# Side-chain replacements in a minibinder against AcuB

The target is acetoin utilization protein AcuB, possibly just one domain of it.

Target sequence: MEQEVNVESIMSRRLVTVGFDDTLTTVKEIFDQANFHHLLVVEDGKLRGVVSDRDLLRAMSPFIGSNVENARDLATLNKRVHQIMSRQPLTLPPEATIADAIALFLANNISCIPIVAPTFEPVGIVSWRDILRAIADDKTADPEPAALGGPVEPEEPVQR

Starting binder sequence: SSLTVRQYRRKLPDGRYHIKLDIEAKDGTKLTVEYIEDPSGEVENVKFPPAEDYKKLLEILAQ

A model of the two together, with the target as the first chain:
Amino acid sequence: MEQEVNVESIMSRRLVTVGFDDTLTTVKEIFDQANFHHLLVVEDGKLRGVVSDRDLLRAMSPFIGSNVENARDLATLNKRVHQIMSRQPLTLPPEATIADAIALFLANNISCIPIVAPTFEPVGIVSWRDILRAIADDKTADPEPAALGGPVEPEEPVQR
Amino acid sequence: SSLTVRQYRRKLPDGRYHIKLDIEAKDGTKLTVEYIEDPSGEVENVKFPPAEDYKKLLEILAQ
């Protein structure tokens, strides 16, 4: 529908959350079990922060799970979510446009945007993948194979 | 509103993919978006054109 192309229409509604006092053991278990890169930190029904898999890796010992692991290594998993989380995540309301989300991603070094209700309760998450999928899924046209001309890129690395 | 999107995909030596989207709107506006995608589907290094070039596209998407 033309008037309804907003973040609510493209966002992921499957939210995985933790609280302030959850340990990094819990966070690690969640990231190990699923293909998530971010967890929402929720207290009192409100979004308080975000923890990324990179945040976890920075906070935990690299020796955990190895045969040289010791008590100091294991103690790094006793840290609590509030000690490592990104506070004050950038958010959007559900009625924000895809353009608003693109602008926020382009202006900031972030990898996800939590979508929050007026009460600051999280209702979804938007990533670049969601946006790119929405752009690519214009249902009024299909790419023509002949128009691609069979472009074959070399095996050489892509320069940025 | 409608768009034509052509996707070009190239595998990198490290196993990630370089993706290029050539986008054309009905009014003739043409844009290119490039990014890297890892095998898990995580997207990084998004290169979007300047705001003045993609505003027409986003207005179409926002309608």

Every structure and every effect on binding described here comes from computational prediction, not from measurement.

## E37Q

Predicted affinity is essentially unchanged with E37Q, so the starting design remains the running best. Binder Glu37, on the third strand, forms a salt bridge with target Arg129. The neutral glutamine has no persistent contact, and the binder shifts position. That charge pair appears to be dispensable.

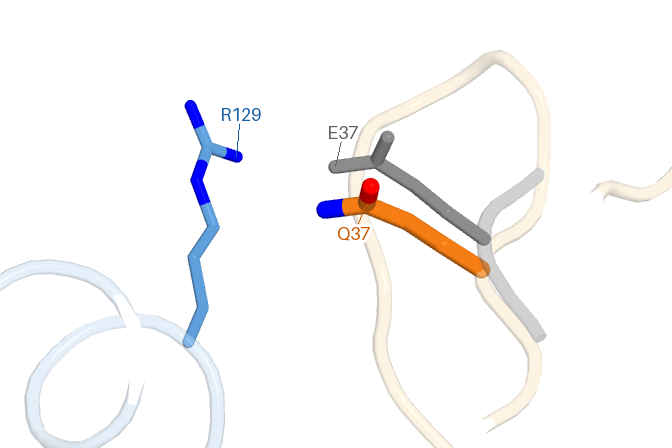
E37Q beside target Arg129, with the old side chain in gray, the new one in orange and target residues in blue. Only one of the repeated predictions is pictured each time, with dashes for its possible hydrogen bonds; a bond that most other predictions lack is treated as absent in the text.

## S2R/G41Q/V43Q

S2R/G41Q/V43Q is predicted to diminish binding and is dropped. Binder Ser2 has no regular partner, but on the fourth strand Gly41 makes a backbone hydrogen bond to target Arg129, and Val43 sits against target Trp128, Arg129 and Leu132. The variant has no reliable placement. A longer, polar side chain in valine's greasy site is a plausible cause, though the replacements cannot be separated here.

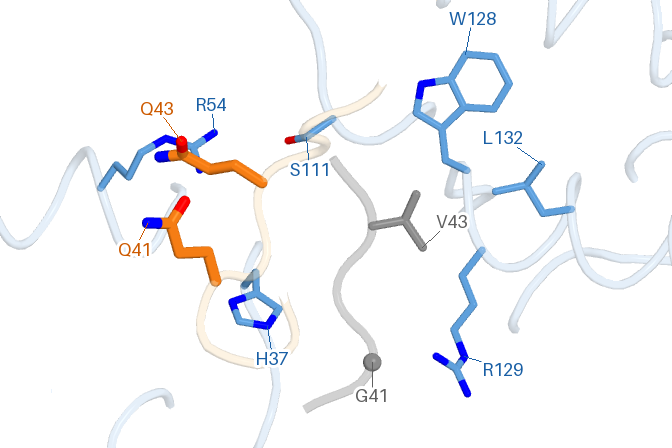
V43Q and G41Q overlaid on the earlier pose, near target His37, Trp128, Arg129 and Leu132.

## S1Y/L3V/E42Q

The predicted effect of S1Y/L3V/E42Q is neutral, and the running best stands. Binder Tyr1 lacks the serine's faint contacts, while Val3 meets target Lys139. Binder Gln42 keeps the glutamate's contact with target His37 and adds a hydrogen bond to target Asp53. As the pose moves, binder Ser40 and Lys55 pick up contacts, but Val43 slips off target Arg129. The gains and losses may simply cancel.

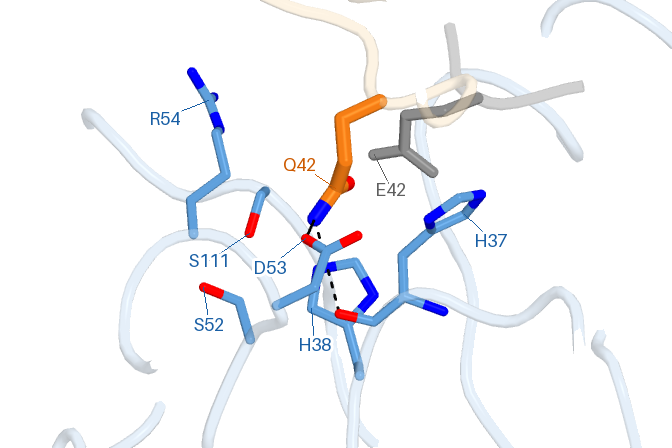
E42Q among target His37, Asp53 and Arg54.

## H18L

H18L performs about as well as the running best in silico and is not kept. Binder His18, on the second strand, has no lasting target contact, and leucine only grazes target Val152 in a shifted pose. Extra hydrophobicity probably achieves little with so little surface to bury.

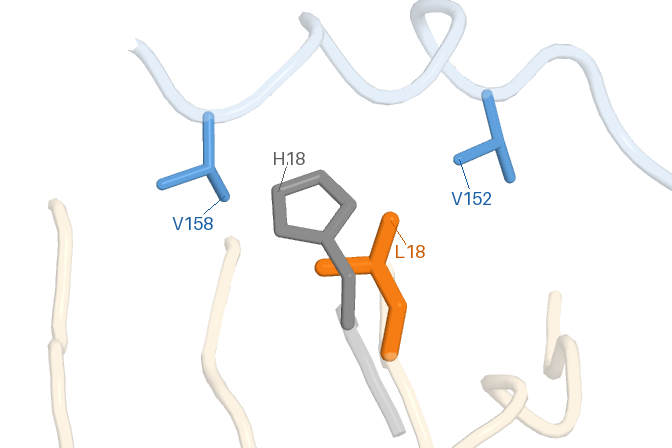
H18L with target Val152 and Val158.

## V43Y

The modelled interaction gets weaker with V43Y, which is discarded. Binder Val43 nestles against target Trp128, Arg129 and Leu132, whereas the tyrosine variant cannot be placed with confidence. The likely problem is that a site suited to a small, branched side chain has no room for a ring.

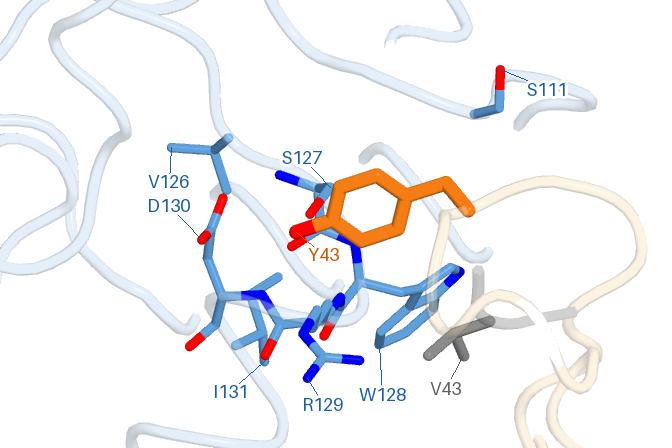
V43Y overlaid on the earlier pose, with target residues including Ser111, Trp128 and Arg129.

## L3Y

L3Y is predicted to boost binding and becomes the running best. Binder Leu3, on the first strand, merely brushes target Thr140. Tyrosine lies against target Ile135 and Asp138 and hydrogen-bonds to the Ile135 backbone. The pose also adjusts, bringing Leu57 of the binder helix onto Ile135. Tyrosine probably suits this end of a target helix because it offers both a broad packing surface and a hydroxyl for exposed backbone.

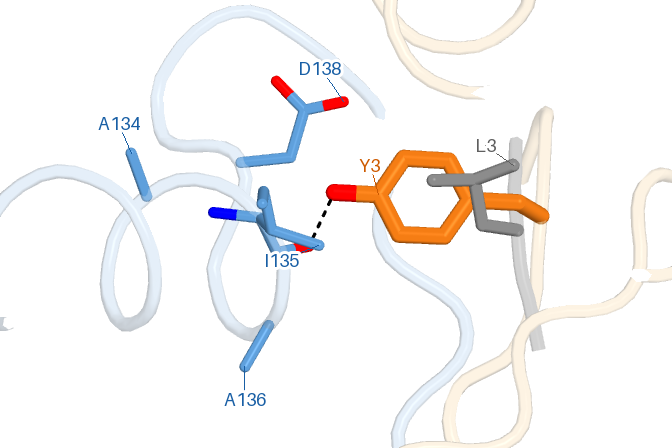
L3Y with the old binder overlaid on the new pose, beside target Ala134, Ile135, Ala136 and Asp138.

## V43F

Predicted affinity is far lower with V43F, so valine stays. Its packing against target Trp128, Arg129 and Leu132 gives way to a complex with no dependable pose. Phenylalanine lacks tyrosine's hydroxyl and still fares badly, which points to size and shape as the constraint at binder position 43.

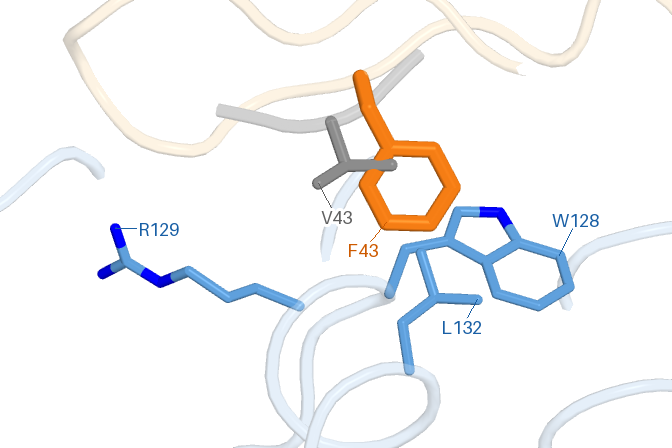
V43F overlaid on the earlier pose, against target Trp128, Arg129 and Leu132.

## E44D

E44D underperforms in silico and is set aside. In the running best, binder Glu44 on the fourth strand forms a salt bridge with target Arg54. Aspartate has the same charge but is one methylene shorter, and it holds no contact, presumably for lack of reach. The binder also moves, pulling its Tyr54 off target Ile102 and its Leu57 off target Ile135.

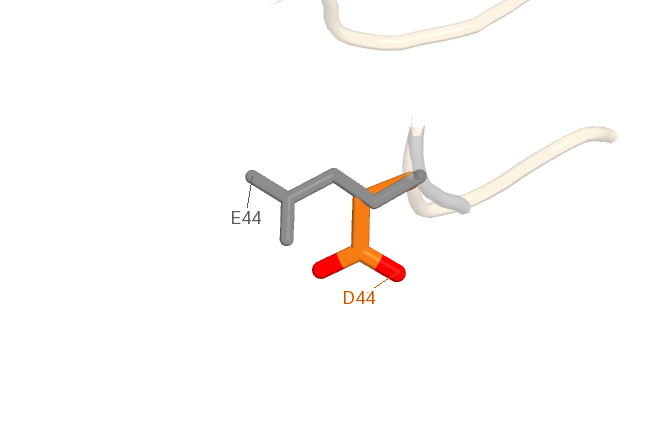
E44D with the old binder overlaid on the new pose and no target residue near enough to draw.

## V5K/E42Y

V5K/E42Y leaves the modelled interaction about as strong as before and is not adopted. Binder Val5 only skims target Ile135 and Ala136; lysine lies along both, reaches Asp138 and hydrogen-bonds to the Ile135 backbone. Binder Tyr42 retains target His37 and adds Arg54, while binder Leu21 gains target Ala136. However, binder Tyr3 and Leu57 both lose hold of Ile135. Lys5 seems to take over Tyr3's role instead of adding to it.

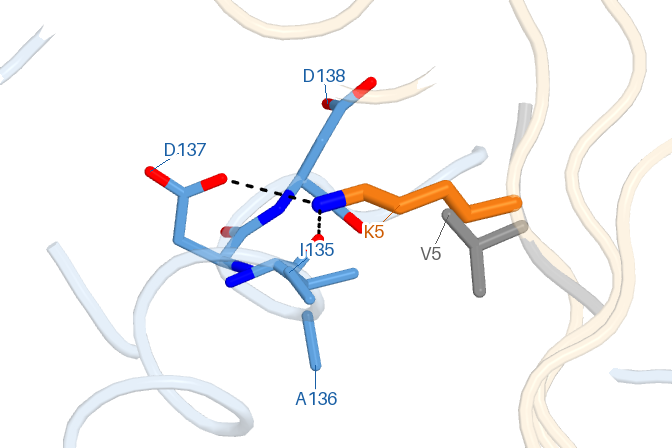
V5K with the old binder overlaid on the new pose, near target Ile135 through Asp138.

## S40N/L57K

The predicted effect of S40N/L57K is negative, and neither replacement is kept. In the running best, the binder's loop residue Ser40 makes a backbone hydrogen bond to target His37, and its Leu57 rests on target Ile135. No trustworthy pose emerges for the variant. Asparagine could disturb the loop, or lysine could bring charge into a nonpolar contact; either might be responsible.

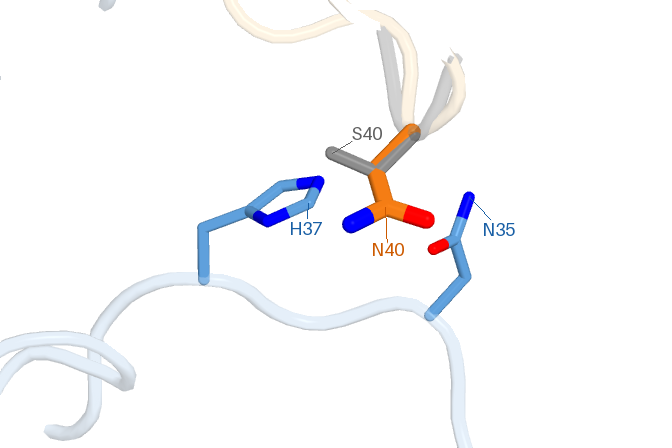
S40N overlaid on the earlier pose, next to target Asn35 and His37.

## E59A/L61Y

Predicted affinity is higher with E59A/L61Y, making this variant the running best. Both positions lie on the binder helix, and residue 59 has no stable target contact before or after. Binder Leu61 touches target Ile135, whereas Tyr61 spreads across target Val5, Ile98 and Ala134. Binder Leu58 also gains target Ile98 as the pose shifts. Wider coverage of this hydrophobic patch is an attractive explanation, but a contribution from E59A cannot be excluded.

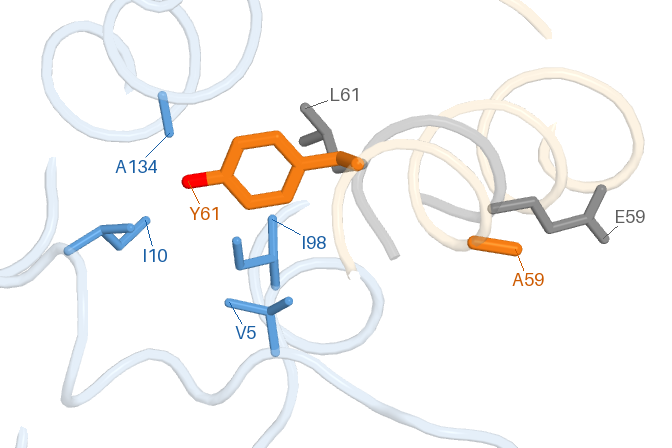
L61Y and E59A with the old binder overlaid on the new pose, alongside target Val5, Ile10, Ile98 and Ala134.

## S40L

S40L is predicted to diminish binding sharply and is dropped. Binder Ser40 now makes its backbone hydrogen bond to target Asn35, and with leucine the placement becomes uncertain. A backbone contact can still depend on the side chain: a small, polar serine may support a loop shape that leucine disfavors. That would also fit S40N/L57K.

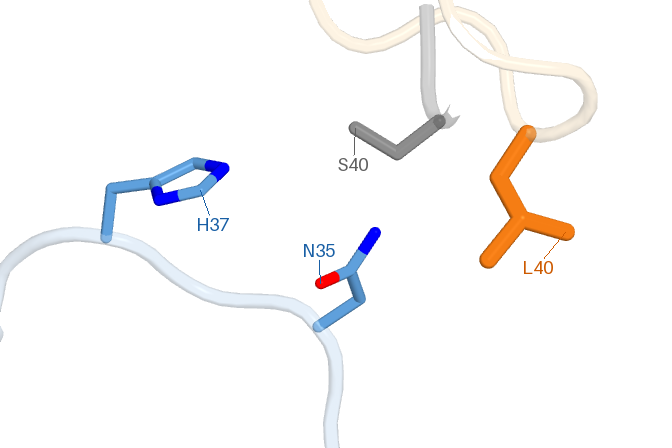
S40L near target Asn35 and His37.

## L58F

L58F makes no appreciable difference to predicted affinity, so leucine is retained. On the binder helix, Leu58 contacts target Ile98 and Ala99, while phenylalanine reaches Ile98, Ile102 and Ile135. In the altered pose, binder Tyr61 loses target Val5, Ile98 and Ala134. The rings, about a helical turn apart, may be competing for the same patch.

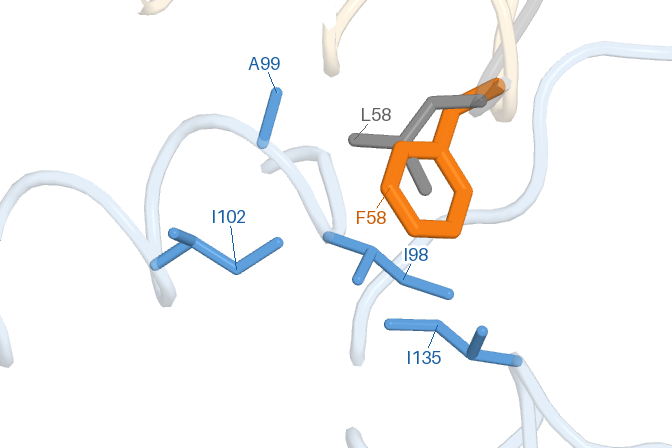
L58F among target Ile98, Ala99, Ile102 and Ile135.

## R9Q

With R9Q the modelled interaction gets weaker, and the running best is unchanged. Binder Arg9, on the first strand, has only a glancing contact with target Glu144. Gln9 makes a backbone-to-backbone hydrogen bond with target Ala146 in a shifted pose. Losing positive charge near the target's acidic tail might matter, but the contacts alone do not explain the decline.

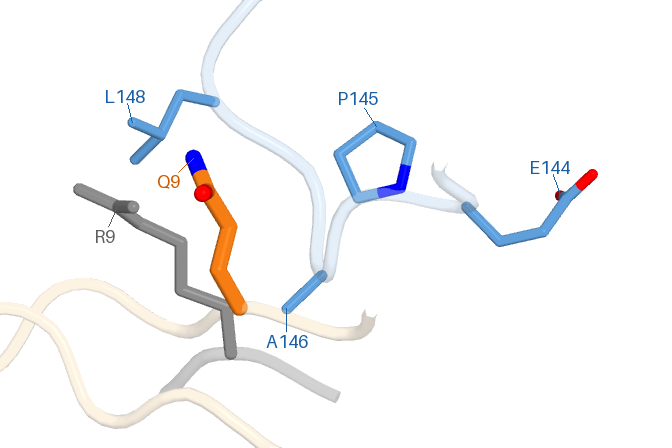
R9Q beside target Glu144, Pro145, Ala146 and Leu148.

## D22N

D22N outperforms the running best in silico and takes its place. Neither residue at this position on the binder's second strand holds a target contact. The pose moves, and the backbone hydrogen bond from binder Ser40 to target Asn35 is lost, so contacts do not account for the gain. Removing a negative charge could ease repulsion from an acidic target, though that is conjecture.

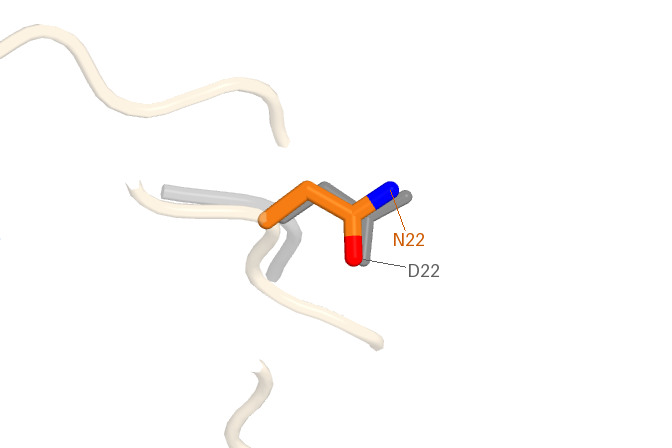
D22N, with no target residue close enough to be shown.

## Q7R/K11R/K20R

The predicted effect of Q7R/K11R/K20R is positive, and the variant is carried forward as the running best. None of the original residues, on the binder's first and second strands, engages the target consistently. Afterwards, binder Arg7 just reaches target Leu148, Arg11 and Arg20 remain unpartnered, and binder Tyr8 gains target Pro154. Only Q7R adds charge, which might favor the acidic tail, but no single replacement can be credited.

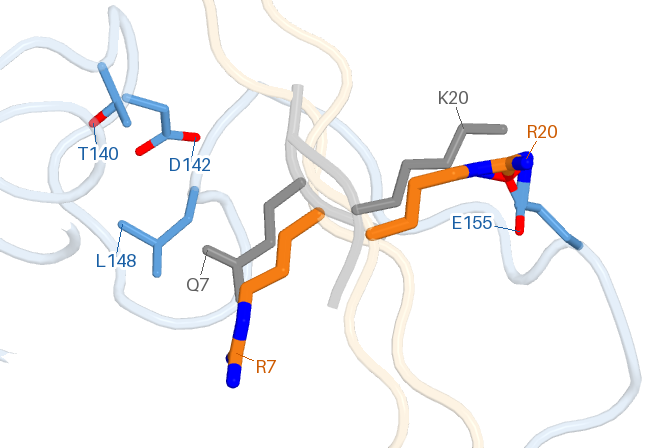
Q7R and K20R with target Thr140, Asp142, Leu148 and Glu155.

## R7A/R9Q/Y54R

R7A/R9Q/Y54R underperforms badly in silico and is discarded. Binder Arg7 lightly touches target Leu148, Arg9 has no fixed partner, and Tyr54 on the helix covers target Ala99 and Ile102. The variant yields no credible pose. Arginine seems a poor match for that nonpolar surface, but R9Q was already unfavorable alone, so the cost may be shared.

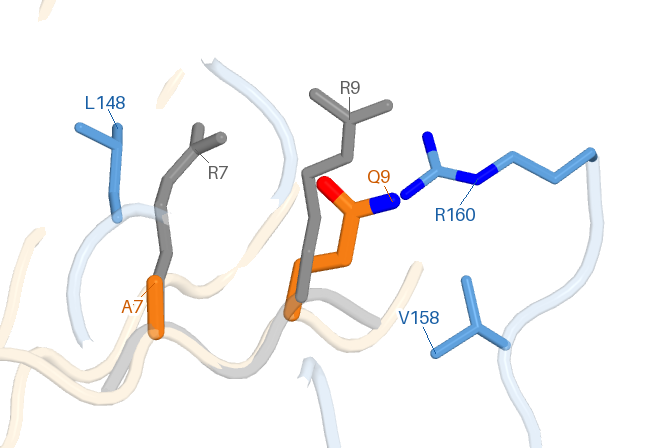
R9Q and R7A overlaid on the earlier pose, near target Leu148, Val158 and Arg160.

## R9K/V46I/Q63H

Predicted affinity is much lower for R9K/V46I/Q63H, which is also dropped. Of the original binder residues, only the loop residue Val46 has a steady contact, with target Trp128. The variant's pose is unresolved. Isoleucine's extra carbon could crowd the tryptophan, although R9K and Q63H cannot be cleared.

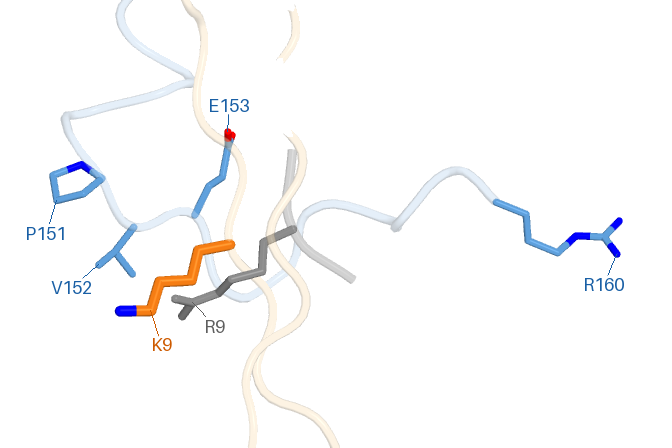
R9K with target Pro151, Val152, Glu153 and Arg160.

## What this target wants from a binder

The best design overall carries L3Y/Q7R/K11R/K20R/D22N/E59A/L61Y. Its predicted affinity is far higher than the starting design's, and its interface is modelled with confidence.

Final binder sequence: SSYTVRRYRRRLPDGRYHIRLNIEAKDGTKLTVEYIEDPSGEVENVKFPPAEDYKKLLAIYAQ

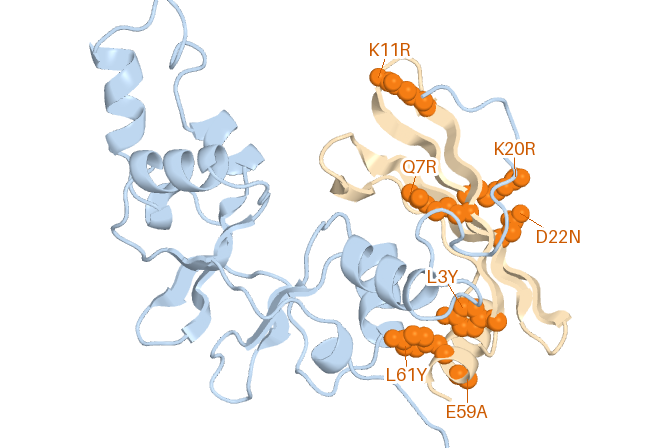
The final complex, with the target in pale blue, the binder in pale orange and side chains that differ from the start as orange spheres.

The predictions favor a mainly hydrophobic interface. Binder Val43 and Val46 sit against target Trp128, Tyr35 meets target Leu132, and Phe48 spans target Ile102, Leu106, Trp128 and Ile135. From the binder helix, Tyr54 and Leu58 cover the patch formed by target Ile98, Ala99 and Ile102. Tyr35 and Phe48 are never varied, so their importance is inferred from contacts alone.

At the margins, the predictions favor tyrosine at binder position 3, where it both packs and hydrogen-bonds at target Ile135. The favored helix pairs Ala59 with a Tyr61 that covers target Val5, Ile98 and Ala134. They also favor serine at binder position 40, whose backbone bond to target Asn35 is present again in the final model, and glutamate over aspartate at 44. A less negative binder surface tends to do well, for reasons that remain uncertain.

The clearest replacements to avoid, by these predictions, are aromatic rings at binder position 43 and leucine at 40, followed by aspartate at 44 and glutamine at 9. Charges at 54 or 57 and isoleucine at 46 are suspect, though seen only in combinations. New contacts that displace existing ones, as with Lys5 and Phe58, bring no predicted gain.